A phenylalanine on a helix, with acidic side chains close by, marks this site on the probable acid stress chaperone HdeA of Brucella suis biovar 1. The binder is an antibody Fv. Every structure and binding outcome here is a prediction, with no measured affinity behind it.

Target sequence: ESAKTHKTDMAKKKVSELTCEDFNGLEESFKPTVVGWVVGFNKKGKEEDAVIDVDGIETVTPAIIEACKQEPKASFWKKAEAELKKVF

Starting Fv: VH: QVQLVQSGAEVKKPGSSVKVSCKASGGSSRIQYDSWVRQAPGQGLEYLGEVLPILDLPNYNKKFKGRVTITADKSTSTAYMELSSLRSEDTAVYYCARNEYRKTDGATYDMYWGQGTMVTVSS VL: DVVMTQSPLSLPVTLGQPASISCRSSQSLLSRSGTNSLNWFQQRPGQSPRRLIYKGSDRSSGVPDRFSGSGSGTDFTLKISRVEAEDVGVYYCMQSLQAPLTFGQGTKLEIK

Folding the sequences together gives this model.
Amino acid sequence: ESAKTHKTDMAKKKVSELTCEDFNGLEESFKPTVVGWVVGFNKKGKEEDAVIDVDGIETVTPAIIEACKQEPKASFWKKAEAELKKVF
Amino acid sequence: QVQLVQSGAEVKKPGSSVKVSCKASGGSSRIQYDSWVRQAPGQGLEYLGEVLPILDLPNYNKKFKGRVTITADKSTSTAYMELSSLRSEDTAVYYCARNEYRKTDGATYDMYWGQGTMVTVSS
Amino acid sequence: DVVMTQSPLSLPVTLGQPASISCRSSQSLLSRSGTNSLNWFQQRPGQSPRRLIYKGSDRSSGVPDRFSGSGSGTDFTLKISRVEAEDVGVYYCMQSLQAPLTFGQGTKLEIK
């Protein structure tokens, strides 16, 4: 638990360097994987939660893409969290 | 402007493993992801998988059923592809490729390829 | 997996003449963001591949404008308006909409 919490904090810091234009520049095939990764951290991530959330990931990914188009220099993490809160 | 240099050719026996390295230099490195592709002699291109190094987050071609492991070491700018339980049909040239994406102020969406690494699996 | 089918597989062309290569996918490559996740690669003899076209029609940096990509959805075309000697090689389409990424079989372009 302690090691998991530390890893979560370090991973969030790495992702905080991603801008919206960084996310929107990824190949389409990779975008749901990155969103699913963000969902996992927000749910404190059991695999069961990730499976249950597949339809939610497909729903929210386009919303994140669109929100990120509006503000290319914005933090991807913050935009993704905002969109996730609307759905989850 | 990005150069990818791969490790040298290898000759392996069936059942063993191979690990190919791919060292990048000269890149701007905003966000990138690395892909691995192979080409058997006289045949076409086949995708193995890719990794997003900032998260160490891979996608794999399920055809390889967990035989492939793709990792990245940001401190040395090196990506790795390991293929286990080698078979003769794994004989191929293995390529790494790096994708760099368009920046807001006009940078292009570029892809760079390593020189290839011949892996020969023979008994 | 998304199946990519190229035609022709062999394409002899006279220098200076146009060439056209077709690629068809087993499902639409049009993403929800409105872009086609279709790429074209060139592999000259003895060399690593290089990407010519991404998003169906966008040329990669340094690619001559005699190369153009067109099409949408499931049907895509790579055109070379005027074939030059250095264009000899094998051309591949590849979809990047869904993992695993998949290539067409390749089209070998030769000067006749």
């Amino acid at each position: 638990e302690s090691a998991k919490t530390h890893k979560t904090d370090m991973a969030k810091k790495k992702v905080s360097e991603l801008t919206c234009e960084d996310f929107n520049g990824l190949e389409e095939s990779f975008k749901p994987t990155v969103v699913g990764w963000v969902v996992g951290f927000n749910k404190k991530g059991k695999e069961e939660d990730a499976v249950i959330d597949v339809d939610g990931i497909e729903t929210v990914t386009p919303a994140i893409i669109e929100a990120c188009k509006q503000e290319p220099k914005a933090s991807f993490w913050k935009k993704a969290e905002a969109e996730l809160k609307k759905v989850f | 402007q990005v150069q990818l240099v791969q490790s040298g050719a290898e000759v392996k026996k069936p059942g063993s493993s191979v690990k190919v390295s791919c060292k990048a230099s000269g890149g701007s490195s905003r966000i990138q992801y690395d892909s691995w592709v192979r080409q058997a002699p006289g045949q076409g291109l086949e995708y193995l998988g890719e990794v997003l190094p900032i998260l160490d987050l891979p996608n794999y071609n399920k055809k390889f059923k967990g035989r492939v492991t793709i990792t990245a070491d940001k401190s040395t700018s090196t990506a790795y592809m390991e293929l286990s339980s080698l078979r003769s049909e794994d004989t191929a040239v293995y390529y790494c490729a790096r994708n760099e994406y368009r920046k807001t102020d006009g940078a292009t969406y570029d892809m760079y390829w390593g020189q290839g690494t011949m892996v020969t699996v023979s008994s | 997996d998304v199946v990519m089918t190229q035609s022709p597989l062999s394409l002899p062309v006279t220098l200076g003449q146009p060439a056209s290569i077709s690629c068809r996918s087993s499902q639409s490559l049009l993403s929800r963001s409105g872009t086609n996740s279709l790429n074209w690669f060139q592999q000259r003899p003895g060399q690593s591949p290089r990407r010519l076209i991404y998003k169906g029609s966008d040329r990669s940096s340094g690619v001559p404008d005699r190369f153009s990509g067109s099409g949408s959805g499931t049907d895509f075309t790579l055109k070379i308006s005027r074939v030059e000697a250095e264009d000899v090689g094998v051309y591949y389409c590849m979809q990047s909409l869904q993992a695993p990424l998949t290539f067409g079989q390749g089209t070998k372009l030769e000067i006749k």

Binder residues carry HC or LC for heavy or light chain, and unprefixed residues belong to the target. Numbering is sequential along each chain.

At the start, F30 is surrounded by HC E50, HC L52, HC L57 and HC N59 of CDR-H2. HC R30 pairs with E21 and D22, HC Y33 hydrogen-bonds to E27, and the CDR-L3 backbone meets that of S29. This design is the first incumbent, the running best on which each variant is built.

The first variant combines HC I54R, HC T104D and LC D58T. The isoleucine rests on K14, the threonine grazes E21 and P72, and the aspartate has no lasting contact. Predicted binding is essentially unchanged, and the incumbent stays. HC R54 reaches L18 and forms a salt bridge with D22, but HC L55 leaves W37, so gains and losses may cancel.

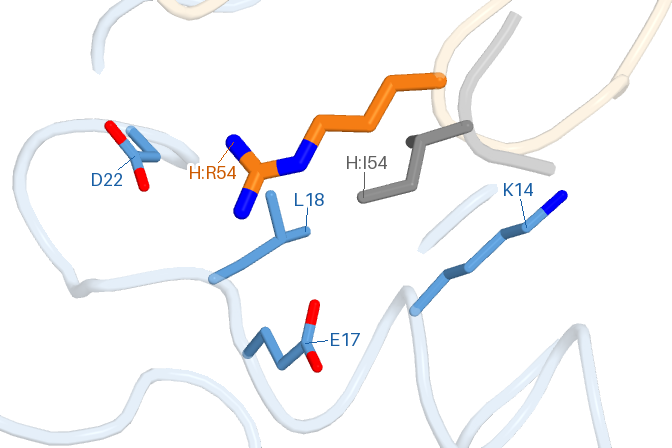
HC I54R beside K14, L18 and D22, with the old side chain gray, the new one orange and target residues blue. In every panel, a dashed line is a polar contact in that particular model; the discussion ignores those that don't recur across predictions.

HC N59M replaces a neighbor of F30, while HC Y109S removes a ring that skims G25, L26 and E27. The pair is predicted to be neutral and is not kept. The methionine spreads across S29, F30 and T33, while HC S109 falls out of contact. A lost hydrogen bond between HC Y33 and E27 may offset the added packing.

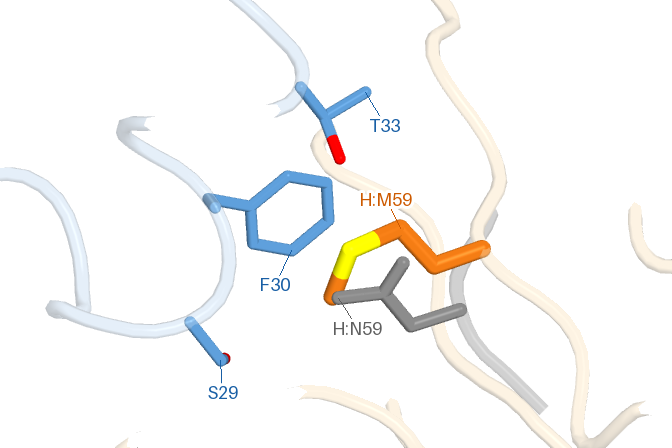
HC N59M with S29, F30 and T33.

Next, HC Q32S, at a noncontacting position, joins HC K103E and HC T104G in CDR-H3, where both original residues brush E21. Predicted affinity decreases. HC E103 finds a salt bridge with K73 but also lies against E21, and repulsion between those carboxylates plausibly contributes.

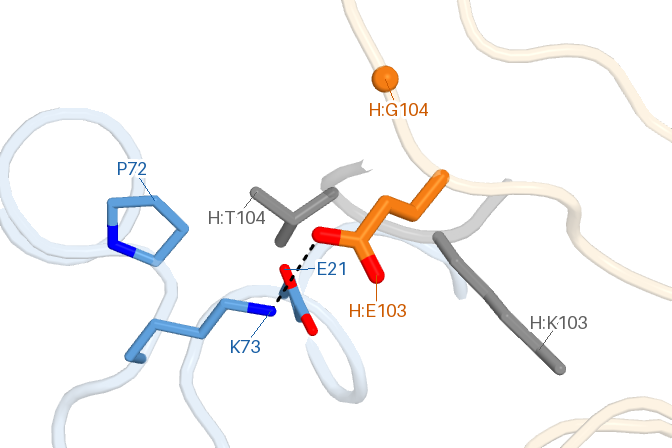
HC K103E and HC T104G near E21, P72 and K73.

HC L57V shortens a leucine nestled among F30, T33, V34 and W37. With it come LC S96Y and LC L97N, at residues whose backbones bond to S29; the serine also bonds to E27. This variant is predicted to bind far more weakly. Its placement is uncertain, so lost hydrophobic packing and crowding at CDR-L3 are only possibilities.

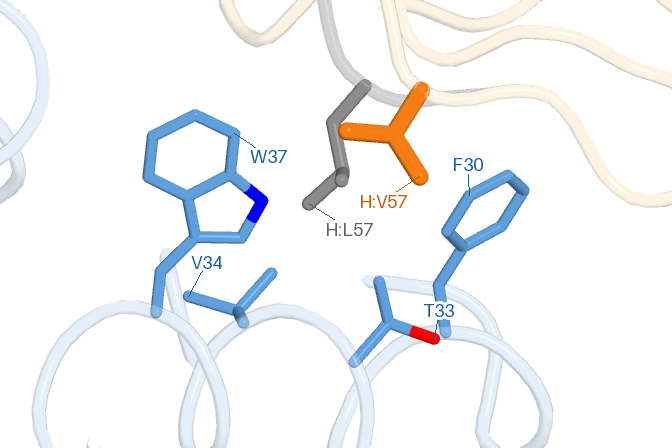
HC L57V with F30, T33, V34 and W37.

HC T104Y alone puts an aromatic ring where threonine lightly meets E21 and P72. Predicted binding is reduced. The model settles on no reliable arrangement, leaving no contacts to explain the loss.

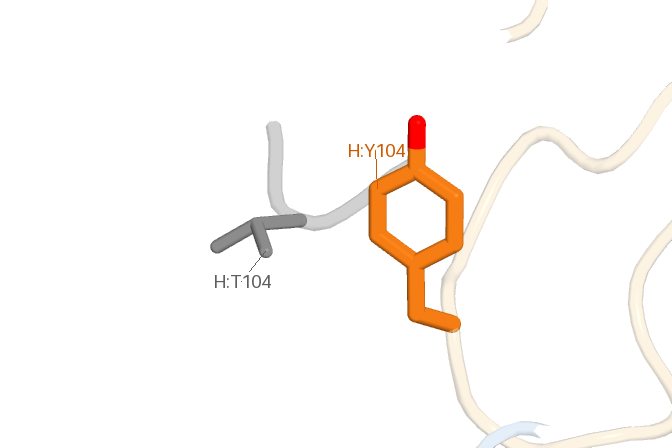
HC T104Y, with the old binder superimposed on the new pose.

HC I54L, at the K14 contact, is combined with LC S37I and LC S96H. LC S37 sits at the edge of E28, and LC S96 bonds to E27 and S29. The variant comes out behind in the prediction. No dependable pose emerges, though bulky replacements for small serines could crowd this polar stretch.

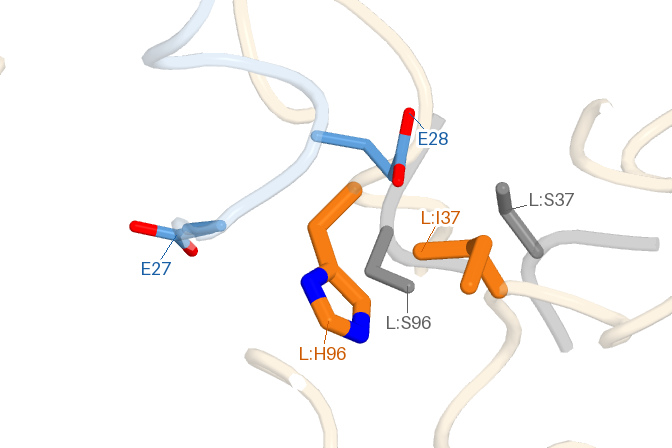
LC S96H and LC S37I near E27 and E28.

HC Y33R and LC S96R replace hydrogen-bond partners of E27; the tyrosine also lies against L26, and the serine bonds to S29. Predicted affinity decreases sharply, and the complex cannot be modelled with confidence. Arginine complements glutamate in charge, but shape and hydrogen-bond geometry may matter more here.

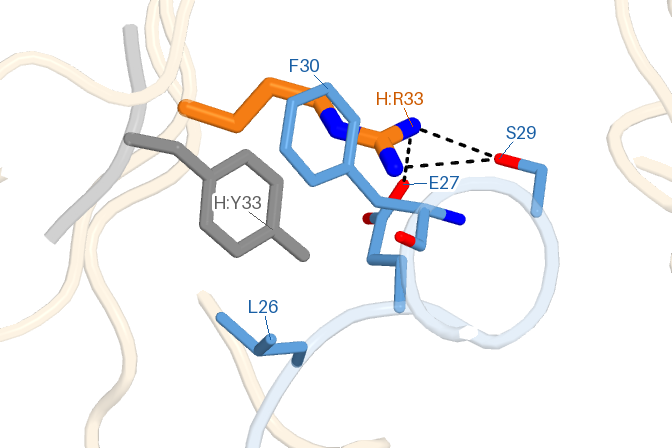
HC Y33R with L26, E27, S29 and F30.

HC I54L now appears alone, moving the branch point of the side chain that rests on K14. Predicted binding is slightly improved, making this the incumbent. Leucine keeps the K14 contact while HC I31 shifts from L18 to L26, suggesting a subtle adjustment of fit. The earlier loss with HC I54L therefore probably arose from the accompanying LC mutations.

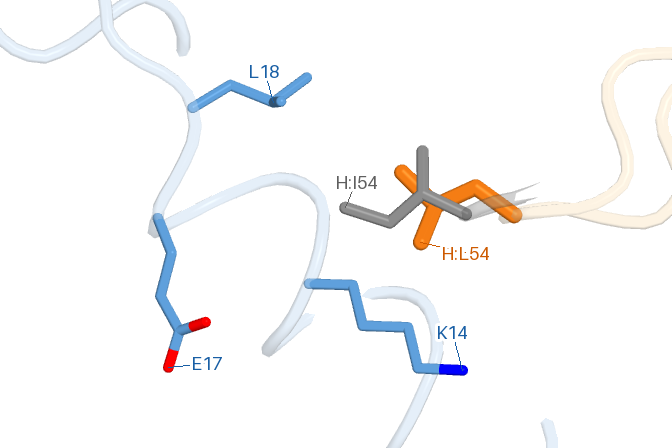
HC I54L beside K14, E17 and L18.

The following variant carries HC K103Y, LC Q98R and LC L101H. In the incumbent's model, the lysine forms salt bridges with E21 and D22, and both LC residues just reach S29. The set is predicted to be deleterious. Giving up the lysine's charge may contribute, but without a trustworthy pose the cause stays open.

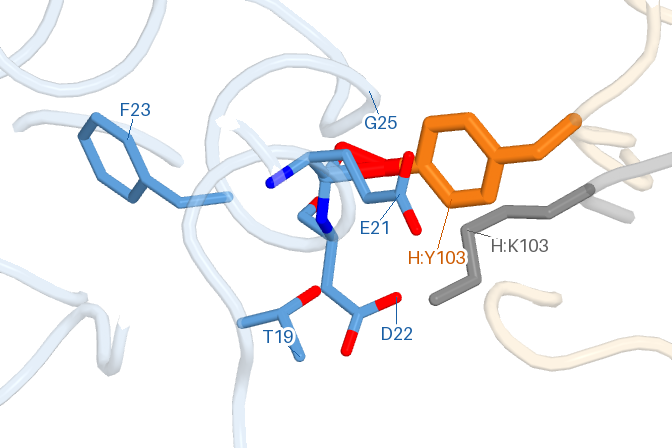
HC K103Y near E21, D22 and G25.

HC K103P, HC T104G and LC L101H change that same salt-bridging lysine, a threonine now clear of the target, and the leucine bordering S29. This variant is predicted to bind more tightly, and all three mutations are carried forward. Proline sits against E21, glycine grazes it, and histidine hydrogen-bonds to S29. HC Y101 gains a bond to the E21 backbone, although E27 loses hydrogen bonds. The lysine's charge thus appears dispensable. A reshaped CDR-H3 or the new S29 bond could explain the gain, but neither is isolated.

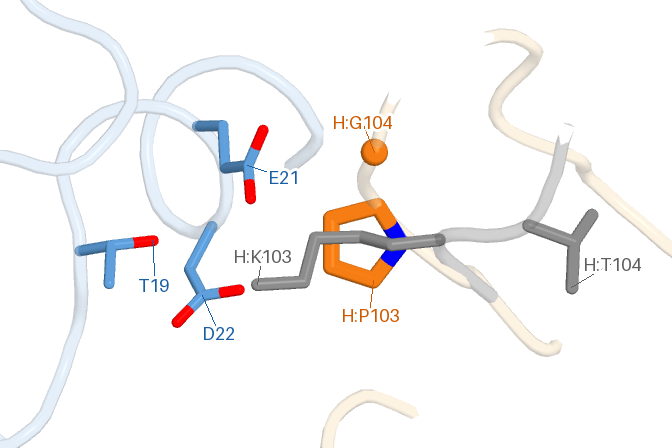
HC K103P and HC T104G with T19, E21 and D22.

HC N59Y, HC Y101N and HC G104Y come next. The asparagine contacts F30, the tyrosine covers D22 and G25 while bonding to E21, and the glycine skims E21. Predicted binding is about the same, so the incumbent stands. HC N101 bonds to the G25 backbone and HC Y104 leans on E21, but HC Y59 scarcely reaches F30 and HC L52 leaves it. New CDR-H3 contacts may balance looser packing around the phenylalanine.

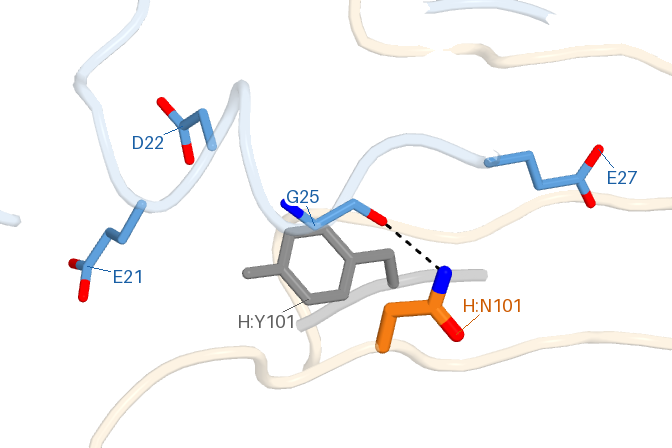
HC Y101N among E21, D22, G25 and E27.

HC G104D and LC S33D replace the glycine near E21 and a serine that hydrogen-bonds to E28 and K31. Predicted affinity decreases. HC D104 lands near E21 and LC D33 near E28, without the serine's bonds. Charge repulsion is a likely factor, though aspartate at HC 104 was tolerated in an earlier combination.

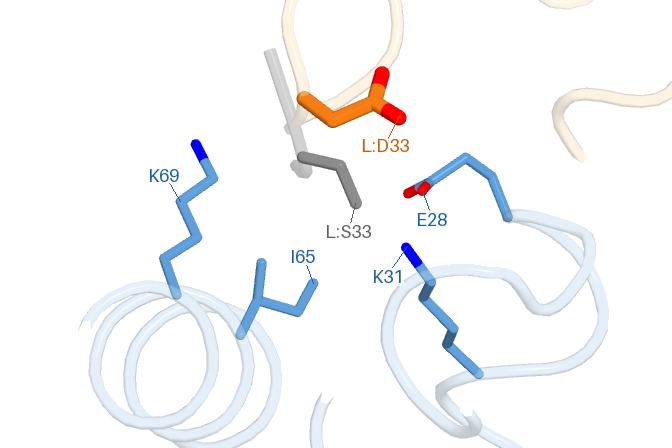
LC S33D with E28, K31, I65 and K69.

LC S31N, LC R32S and LC S33D rewrite part of CDR-L1. LC S31 rests on E28, LC R32 pairs with E58 and touches P62, and LC S33 bonds to E28 and K31. In the prediction, the variant falls behind. Asparagine keeps the E28 contact, but the new serine and aspartate make only glancing contacts. LC S33D is shared with the previous variant, which casts suspicion on the loss of its hydrogen bonds.

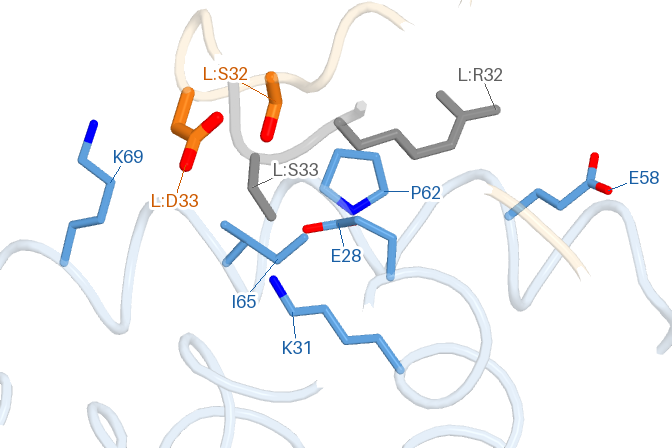
LC R32S and LC S33D near E28, K31, E58 and P62.

LC R32S, at the E58 and P62 contact, now accompanies HC P53V and HC N99L, where neither original residue steadily meets the target. Predicted affinity increases, and the variant becomes the incumbent. LC S32 makes a backbone hydrogen bond with K69, HC L99 just reaches E27, and HC V53 stays clear. HC N59 also gains a bond to the S29 backbone. The benefit may come indirectly through loop shape and cannot be assigned to one mutation.

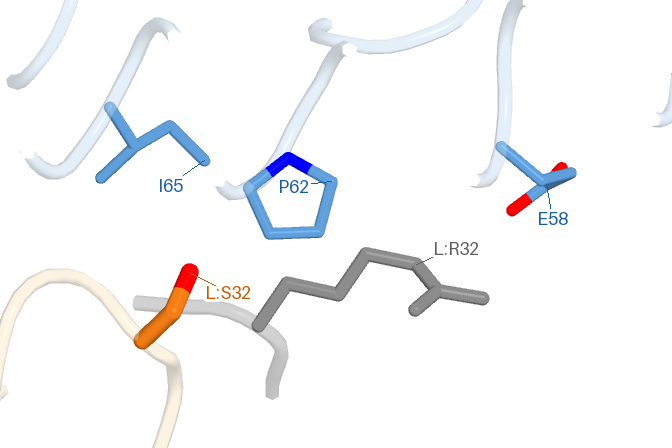
LC R32S with E58, P62 and I65.

HC S29A changes a residue without target contact, and HC P58T one that brushes F30. The pair comes out slightly ahead in the prediction and is kept. Alanine remains off the interface, while threonine lightly touches F30 and T33. Elsewhere, HC L99 settles against E27 and HC I31 against D22. The mutated residues' own contacts do not explain the small gain.

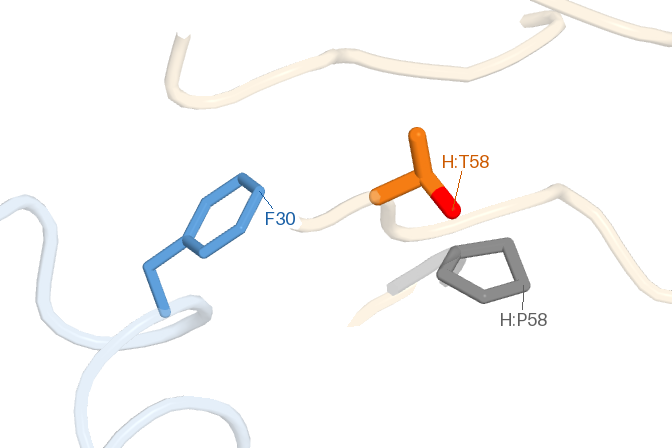
HC P58T beside F30.

This last incumbent is the best design, predicted to bind far more tightly than the start, with moderate confidence in its modelled interface. It carries HC S29A, HC P53V, HC I54L, HC P58T, HC N99L, HC K103P, HC T104G, LC R32S and LC L101H.

Final Fv: VH: QVQLVQSGAEVKKPGSSVKVSCKASGGSARIQYDSWVRQAPGQGLEYLGEVLVLLDLTNYNKKFKGRVTITADKSTSTAYMELSSLRSEDTAVYYCARLEYRPGDGATYDMYWGQGTMVTVSS VL: DVVMTQSPLSLPVTLGQPASISCRSSQSLLSSSGTNSLNWFQQRPGQSPRRLIYKGSDRSSGVPDRFSGSGSGTDFTLKISRVEAEDVGVYYCMQSLQAPHTFGQGTKLEIK

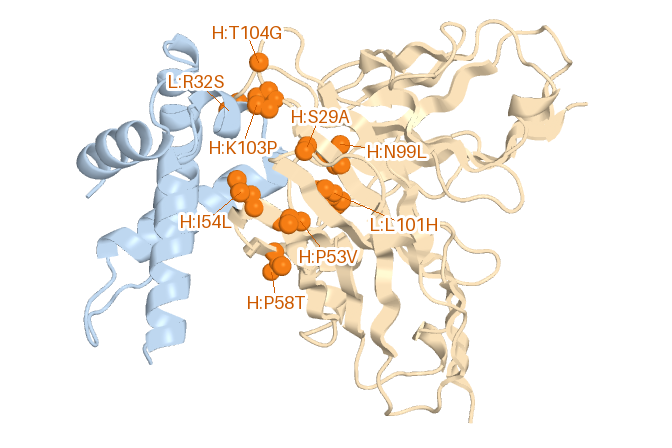
The final complex, with the target pale blue, the binder pale orange and side chains that differ from the start as orange spheres.

The predictions favor a binder that covers the hydrophobic patch with leucines: HC L52 on F30, HC L55 on V15 and V34, and HC L57 on T33, V34 and W37. Tyrosines at HC 33 and HC 101 combine packing with hydrogen bonds to the target backbone, and HC R30 supplies a positive charge for D22. The stretch from E28 to K31 suits neutral hydrogen-bonding groups, namely LC S33, LC H101, HC N59 and the backbone of LC L97. Near E21, proline and glycine at HC 103 and HC 104 belong to a favored combination.

The predictions disfavor acids at HC 103 and LC 33, bulky residues at LC 96, arginine at HC 33 and a shorter side chain at HC 57, although each was seen only alongside other mutations. Acidic as the site is, the models appear to reward close fit and well-placed hydrogen bonds more than additional salt bridges.